Nanobody designs against a HepT-like domain-containing protein

The target is a HepT-like domain-containing protein.

Target sequence: MANVKDKIFAELDNIERVLIELKKAKNRKTKELVVLVGIGAFLQNIYTGMENIIKQFLLHQNIPIPESSTWHKDLLNLAVERNIISKKTYDRIGKYLVFRHFFAHAYGFLIDEKKLKPLMEDISKDYSEFKGEINQYLLKLKE

Starting nanobody, numbered sequentially like the target: QVQLQESGGGLVQPGGSLRLSCAASGTLSNFWYMGWYRQAPGKERELVASIIIGSITEYAESVEGRFTISRDNVKNTLYLQMNSLKPEDTAMYYCRDPLSGSWGQGTQVTVSS

All structures and binding outcomes here are computed predictions, not measurements.

Design 1. With W32T, Y33T and I52V, the interface is predicted to become weaker than in the starting nanobody. In CDR1, W32 originally packs against target K73, L76, Y90, D91 and G94 and hydrogen-bonds to the D91 backbone, while Y33 covers target V98 and F102. I52 in CDR2 also meets F102. The variant has no reliable pose, possibly because smaller side chains cannot cover this surface.

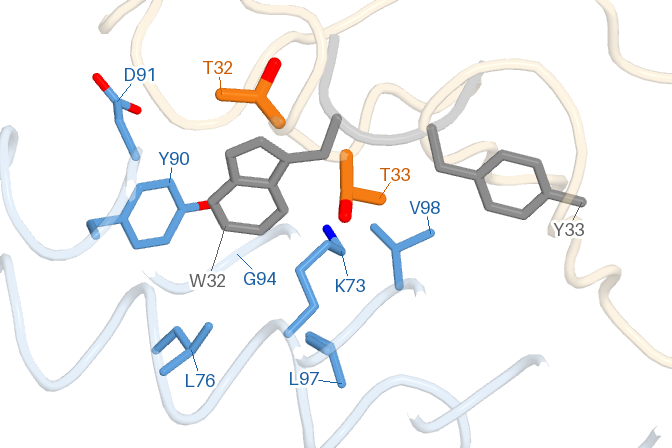
W32T and Y33T near target Y90, D91 and V98, with old side chains gray, new ones orange and target residues blue. Throughout, dashed lines are the polar contacts of just the one model drawn; the text follows the consensus of the predictions, so the two can differ.

Design 2. With S100T in place, predicted binding is weaker than for the starting nanobody, still the current lead. S100 in CDR3 only grazes target T70 and K73. Threonine adds just a methyl group, and with no dependable pose, the contacts do not explain the loss.

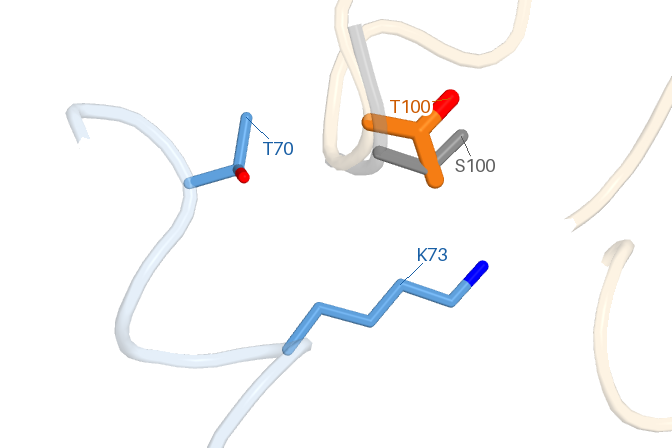
S100T, laid onto the earlier pose, beside target T70 and K73.

Design 3. S29R and E58D are expected to weaken the complex. S29 in CDR1 brushes target K87, and E58 in CDR2 forms a salt bridge with target K115. Arginine could repel K87, and the shorter aspartate might not reach K115, but the variant's placement is too uncertain to tell.

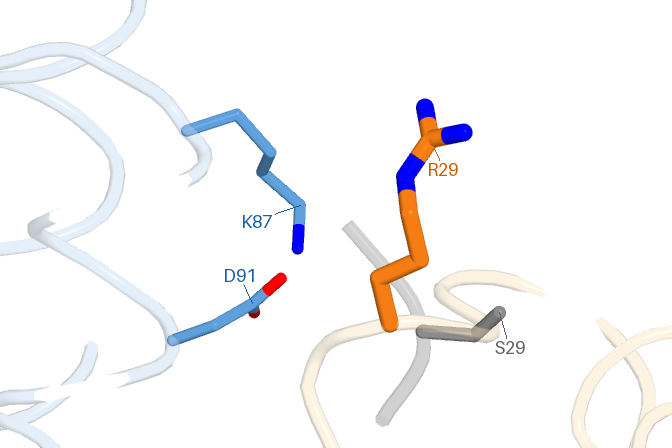
S29R near target K87 and D91.

Design 4. When L28I is introduced, modelled binding is weakened. L28 in CDR1 lies against target N77, V80, K87 and Y90, whereas the variant has no trustworthy pose. Isoleucine is just as hydrophobic but branches nearer the backbone, so shape probably matters here.

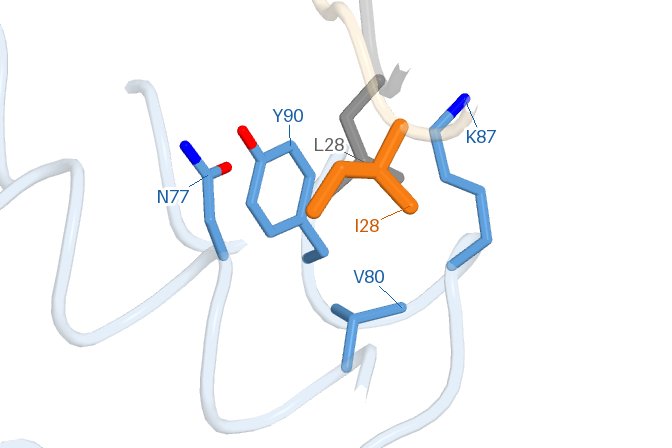
L28I with target N77, V80, K87 and Y90.

Design 5. There is reason to expect that Y33K and I52T make binding weaker. Both original side chains rest on target F102, and Y33 also on V98. A charge and a hydroxyl plausibly suit this nonpolar patch poorly, although no clear pose emerges.

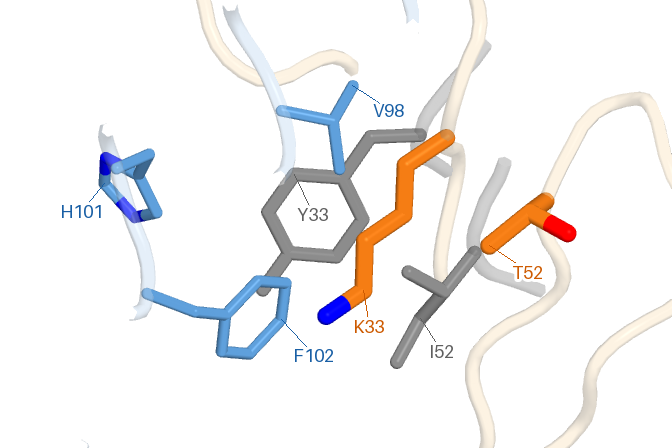
Y33K and I52T, laid onto the earlier pose, near target V98, H101 and F102.

Design 6. Y33M and I53E give a weaker predicted interface. Methionine removes the ring lying on target V98 and F102, and glutamate puts a charge where I53 in CDR2 packs against target K95, V98 and L119. Either could be costly, and the variant is not placed reliably.

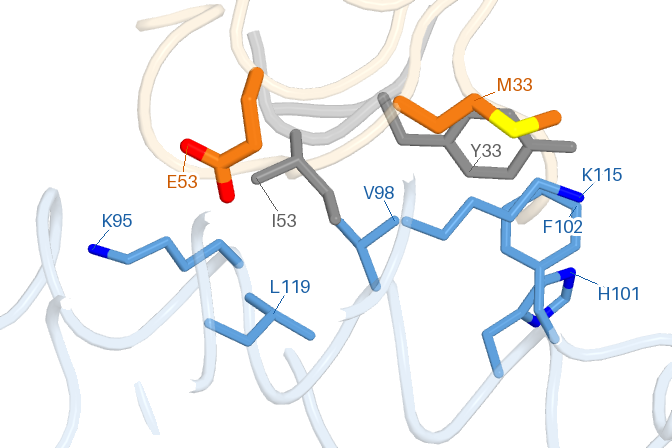
I53E and Y33M, laid onto the earlier pose, near target K95, V98, F102 and L119.

Design 7. With W32Y, Y33F and I52L in place, computed binding is weaker than for the current lead. The mutations are conservative, yet the pose becomes uncertain. One possible cause is the loss of the W32 indole, which spreads over target Y90 and G94, but the changes facing target F102 could also contribute.

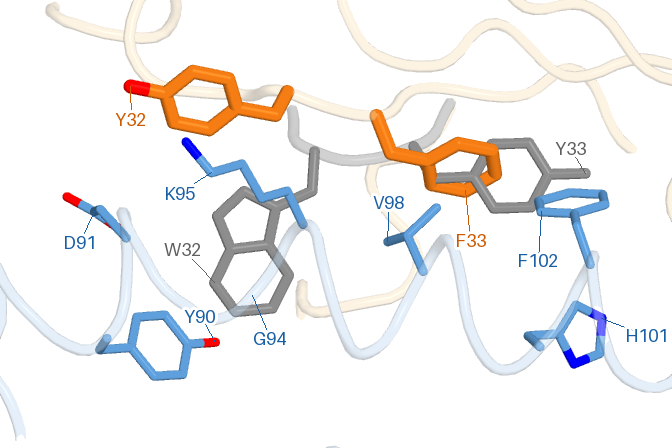
W32Y and Y33F near target Y90, D91, G94 and F102.

Design 8. S29A and I53L are expected to strengthen the complex greatly. A29 gives up the faint contact with target K87, and L53 keeps target K95 and V98 but leaves L119. Nanobody N30 gains a hydrogen bond to target K73, while W32 loses its packing on K73 and its bond to the target D91 backbone. These shifts do not readily explain so large a gain, and neither mutation can be credited alone. Both carry forward in the new lead.

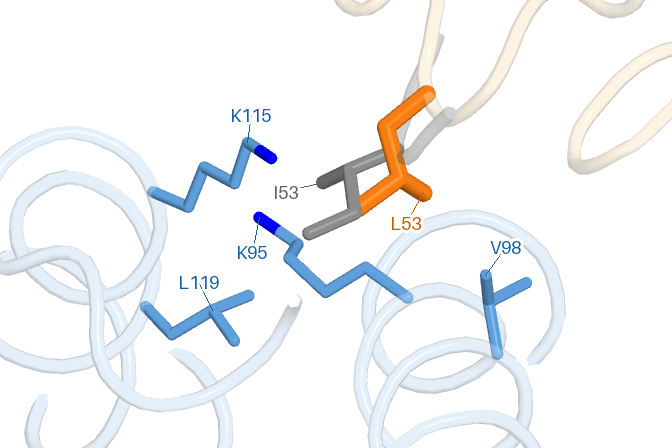
I53L with target K95, V98, K115 and L119.

Design 9. When Y33R is introduced into the current lead, predicted binding is sharply weakened. Y33 here lies against target V98, H101 and F102, while the arginine variant has no credible pose. A flexible, charged side chain is probably a poor substitute for a ring on this largely nonpolar surface.

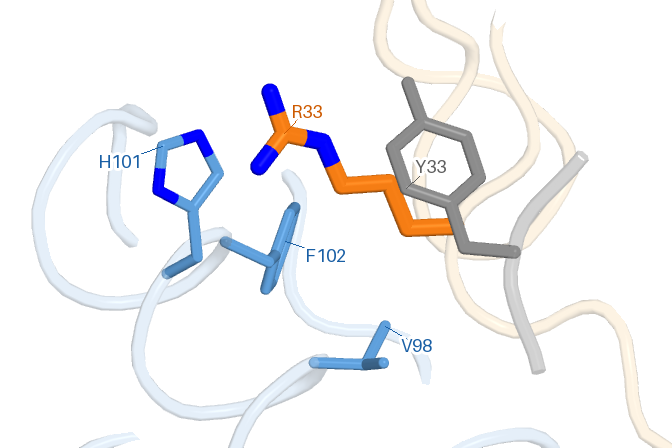
Y33R near target V98, H101 and F102.

Design 10. There is reason to expect that D97Y makes binding much weaker. D97 in CDR3 forms a salt bridge with target K73, which tyrosine cannot do. The lost charge or the added bulk may be responsible, but no firm pose is available to distinguish them.

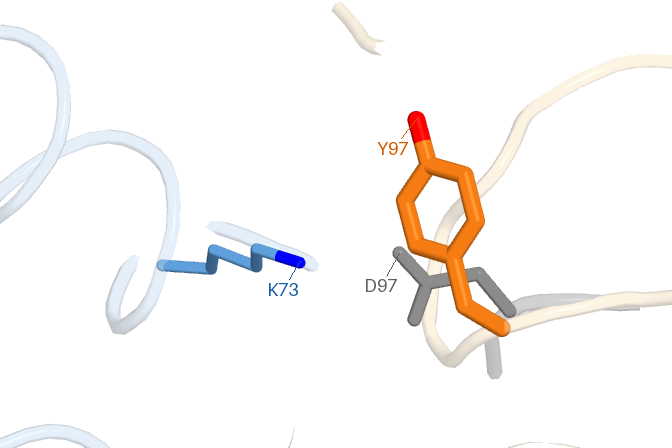
D97Y, laid onto the earlier pose, beside target K73.

Design 11. With I52V, I56L and L99E, the modelled interface becomes far weaker. In CDR2, I52 meets target F102 and I56 meets target K115, while L99 in CDR3 sits among target K73, L97, V98 and H101. The variant's position is unresolved. Burying a glutamate beside L97 and V98 is a plausible cause, though it is not tested alone.

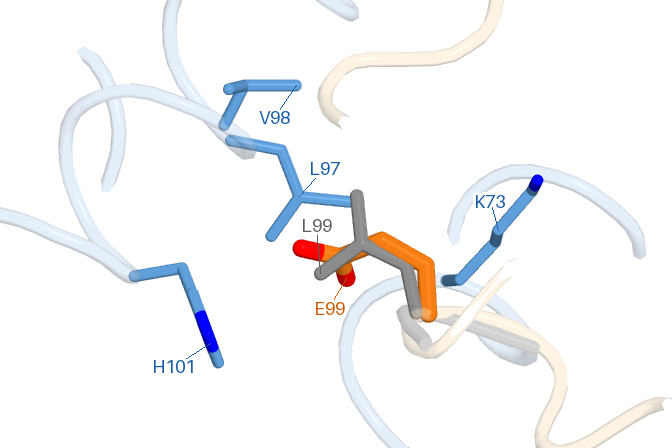
L99E, laid onto the earlier pose, among target K73, L97, V98 and H101.

Design 12. With L99Y and S100G in place, predicted binding is much weaker than for the current lead. Tyrosine may be too large for the leucine's site by target L97 and H101, and glycine, replacing a serine that hardly meets the target, may loosen CDR3. Without a reliable pose, both explanations are tentative.

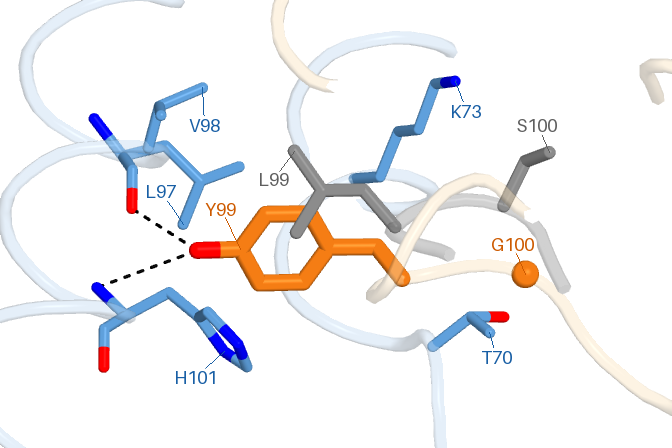
L99Y and S100G near target T70, K73, L97 and H101.

Design 13. L28F is expected to strengthen the complex. F28 retains target N77, V80 and Y90, trades K87 for E81, and hydrogen-bonds through its backbone to target K73. Nanobody N30 loses its hydrogen bonds to K73 and Y90, so the broader ring and the backbone bond apparently more than compensate. This design becomes the current lead.

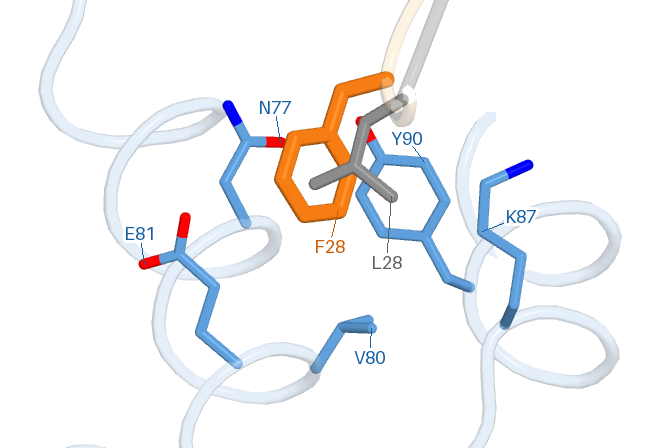
L28F with target N77, V80, E81, K87 and Y90.

Design 14. When F28L and N30S are introduced, computed binding is greatly weakened. L28 returns to target K87 and keeps N77 and V80, but lacks the E81 and Y90 contacts and the backbone bond to K73. N30 brushes target K73 and Y90, whereas S30 brushes only K73. The result fits a preference for the ring at 28, though the shorter serine may add to the loss.

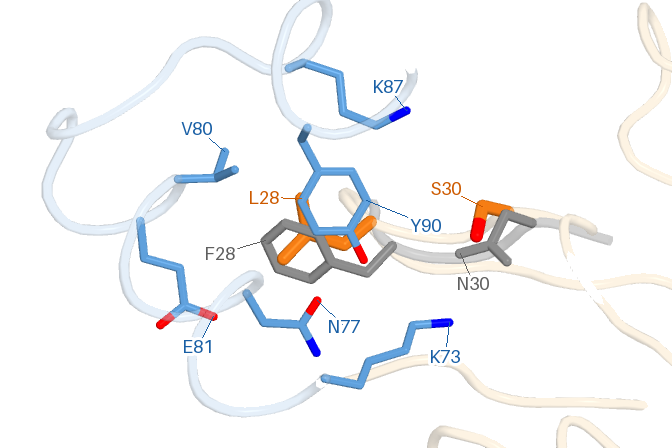
F28L and N30S near target K73, N77, V80 and Y90.

Design 15. There is reason to expect that Y33H, L53F and E58I make binding far weaker. H33 keeps target V98 and F102 but loses H101. F53 adds target F99 and L119 to K95 and V98, and I58 packs on target F109 as E58 does in the lead. Wider contact at 53 does not rescue the design, and the contacts leave the size of the loss unexplained.

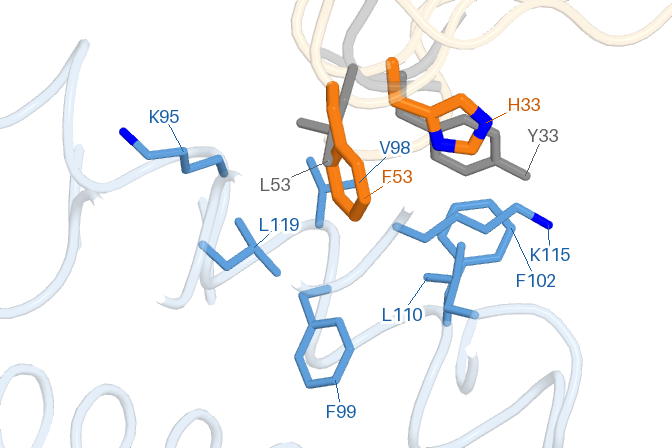
L53F and Y33H near target K95, V98, F99, F102 and L119.

Design 16. With Y33W and L53I, the predicted interface is neither stronger nor weaker. W33 keeps target V98 and H101 but leaves F102, and I53 adds target F99 to K95 and V98. Nanobody W32 regains its bond to the target D91 backbone. A large aromatic at 33 and isoleucine at 53 seem tolerated together, but neither mutation is kept.

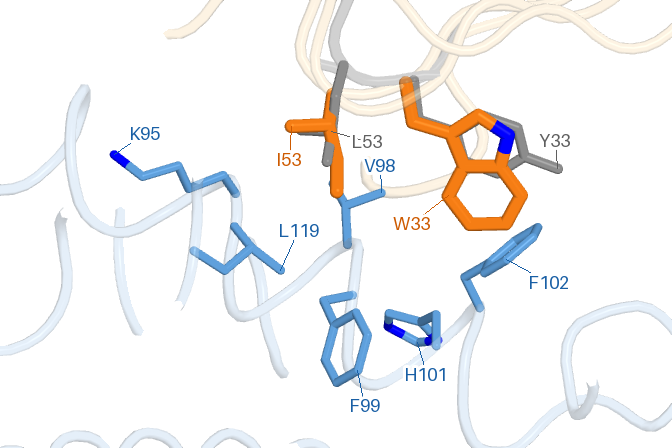
L53I and Y33W near target K95, V98, F99, H101 and F102.

Design 17. With N30D, F31L and T57I in place, predicted binding is stronger than for the current lead. Where N30 only grazes the target, D30 forms a salt bridge with K73 and a hydrogen bond to Y90. Positions 31 in CDR1 and 57 in CDR2 make no lasting target contact before or after. Nanobody W32 packs on K73 again, while Y33 loses target V98 and D97 loses its bridge to K73. The new charge pair is a likely contributor, though it is not isolated. All three mutations are kept.

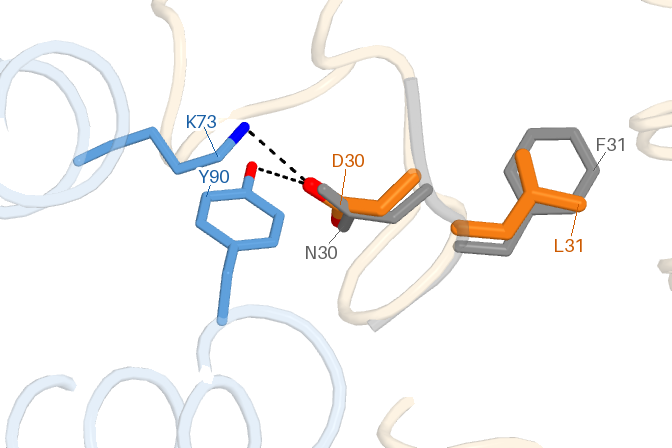
N30D and F31L near target K73 and Y90.

Design 17 is the best overall, with a confidently modelled interface and far stronger predicted binding than the start. It carries L28F, S29A, N30D, F31L, I53L and T57I.

Final sequence: QVQLQESGGGLVQPGGSLRLSCAASGTFADLWYMGWYRQAPGKERELVASIILGSIIEYAESVEGRFTISRDNVKNTLYLQMNSLKPEDTAMYYCRDPLSGSWGQGTQVTVSS

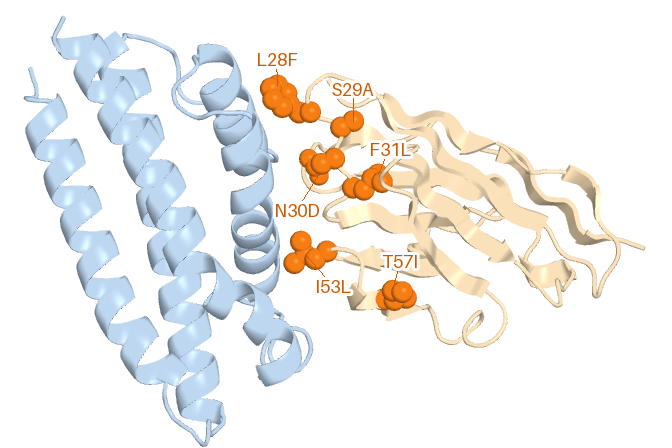
The final complex, with the target pale blue, the nanobody pale orange and side chains that differ from the start as orange spheres.

The predictions favor a nanobody that covers the target's mostly helical site with aromatic and aliphatic side chains and offers polar partners to target K73. In CDR1, they favor phenylalanine at 28 against target N77, V80, E81 and Y90, and a combination that includes aspartate at 30, bonded to K73 and Y90. Every lead keeps W32, which finally spans target K73, Y90, G94 and V98. Position 33 appears to need a large aromatic, tyrosine or possibly tryptophan, beside target H101.

In CDR2, the favored design has branched hydrophobic residues: I52 on target F102 and F109, L53 on K95 and V98, and I56 on F109, L110 and K115. Nanobody E58 also rests on F109. In CDR3, it retains L99 against target K73, L97 and H101, along with D97, although that residue's salt bridge is gone.

As single mutations, isoleucine at 28, arginine at 33, tyrosine at 97 and threonine at 100 are all predicted to weaken binding. The predictions also disfavor designs that shrink 32 or 33, put polar or charged groups at 52 or 53, or replace L99, though that evidence comes from combined mutations.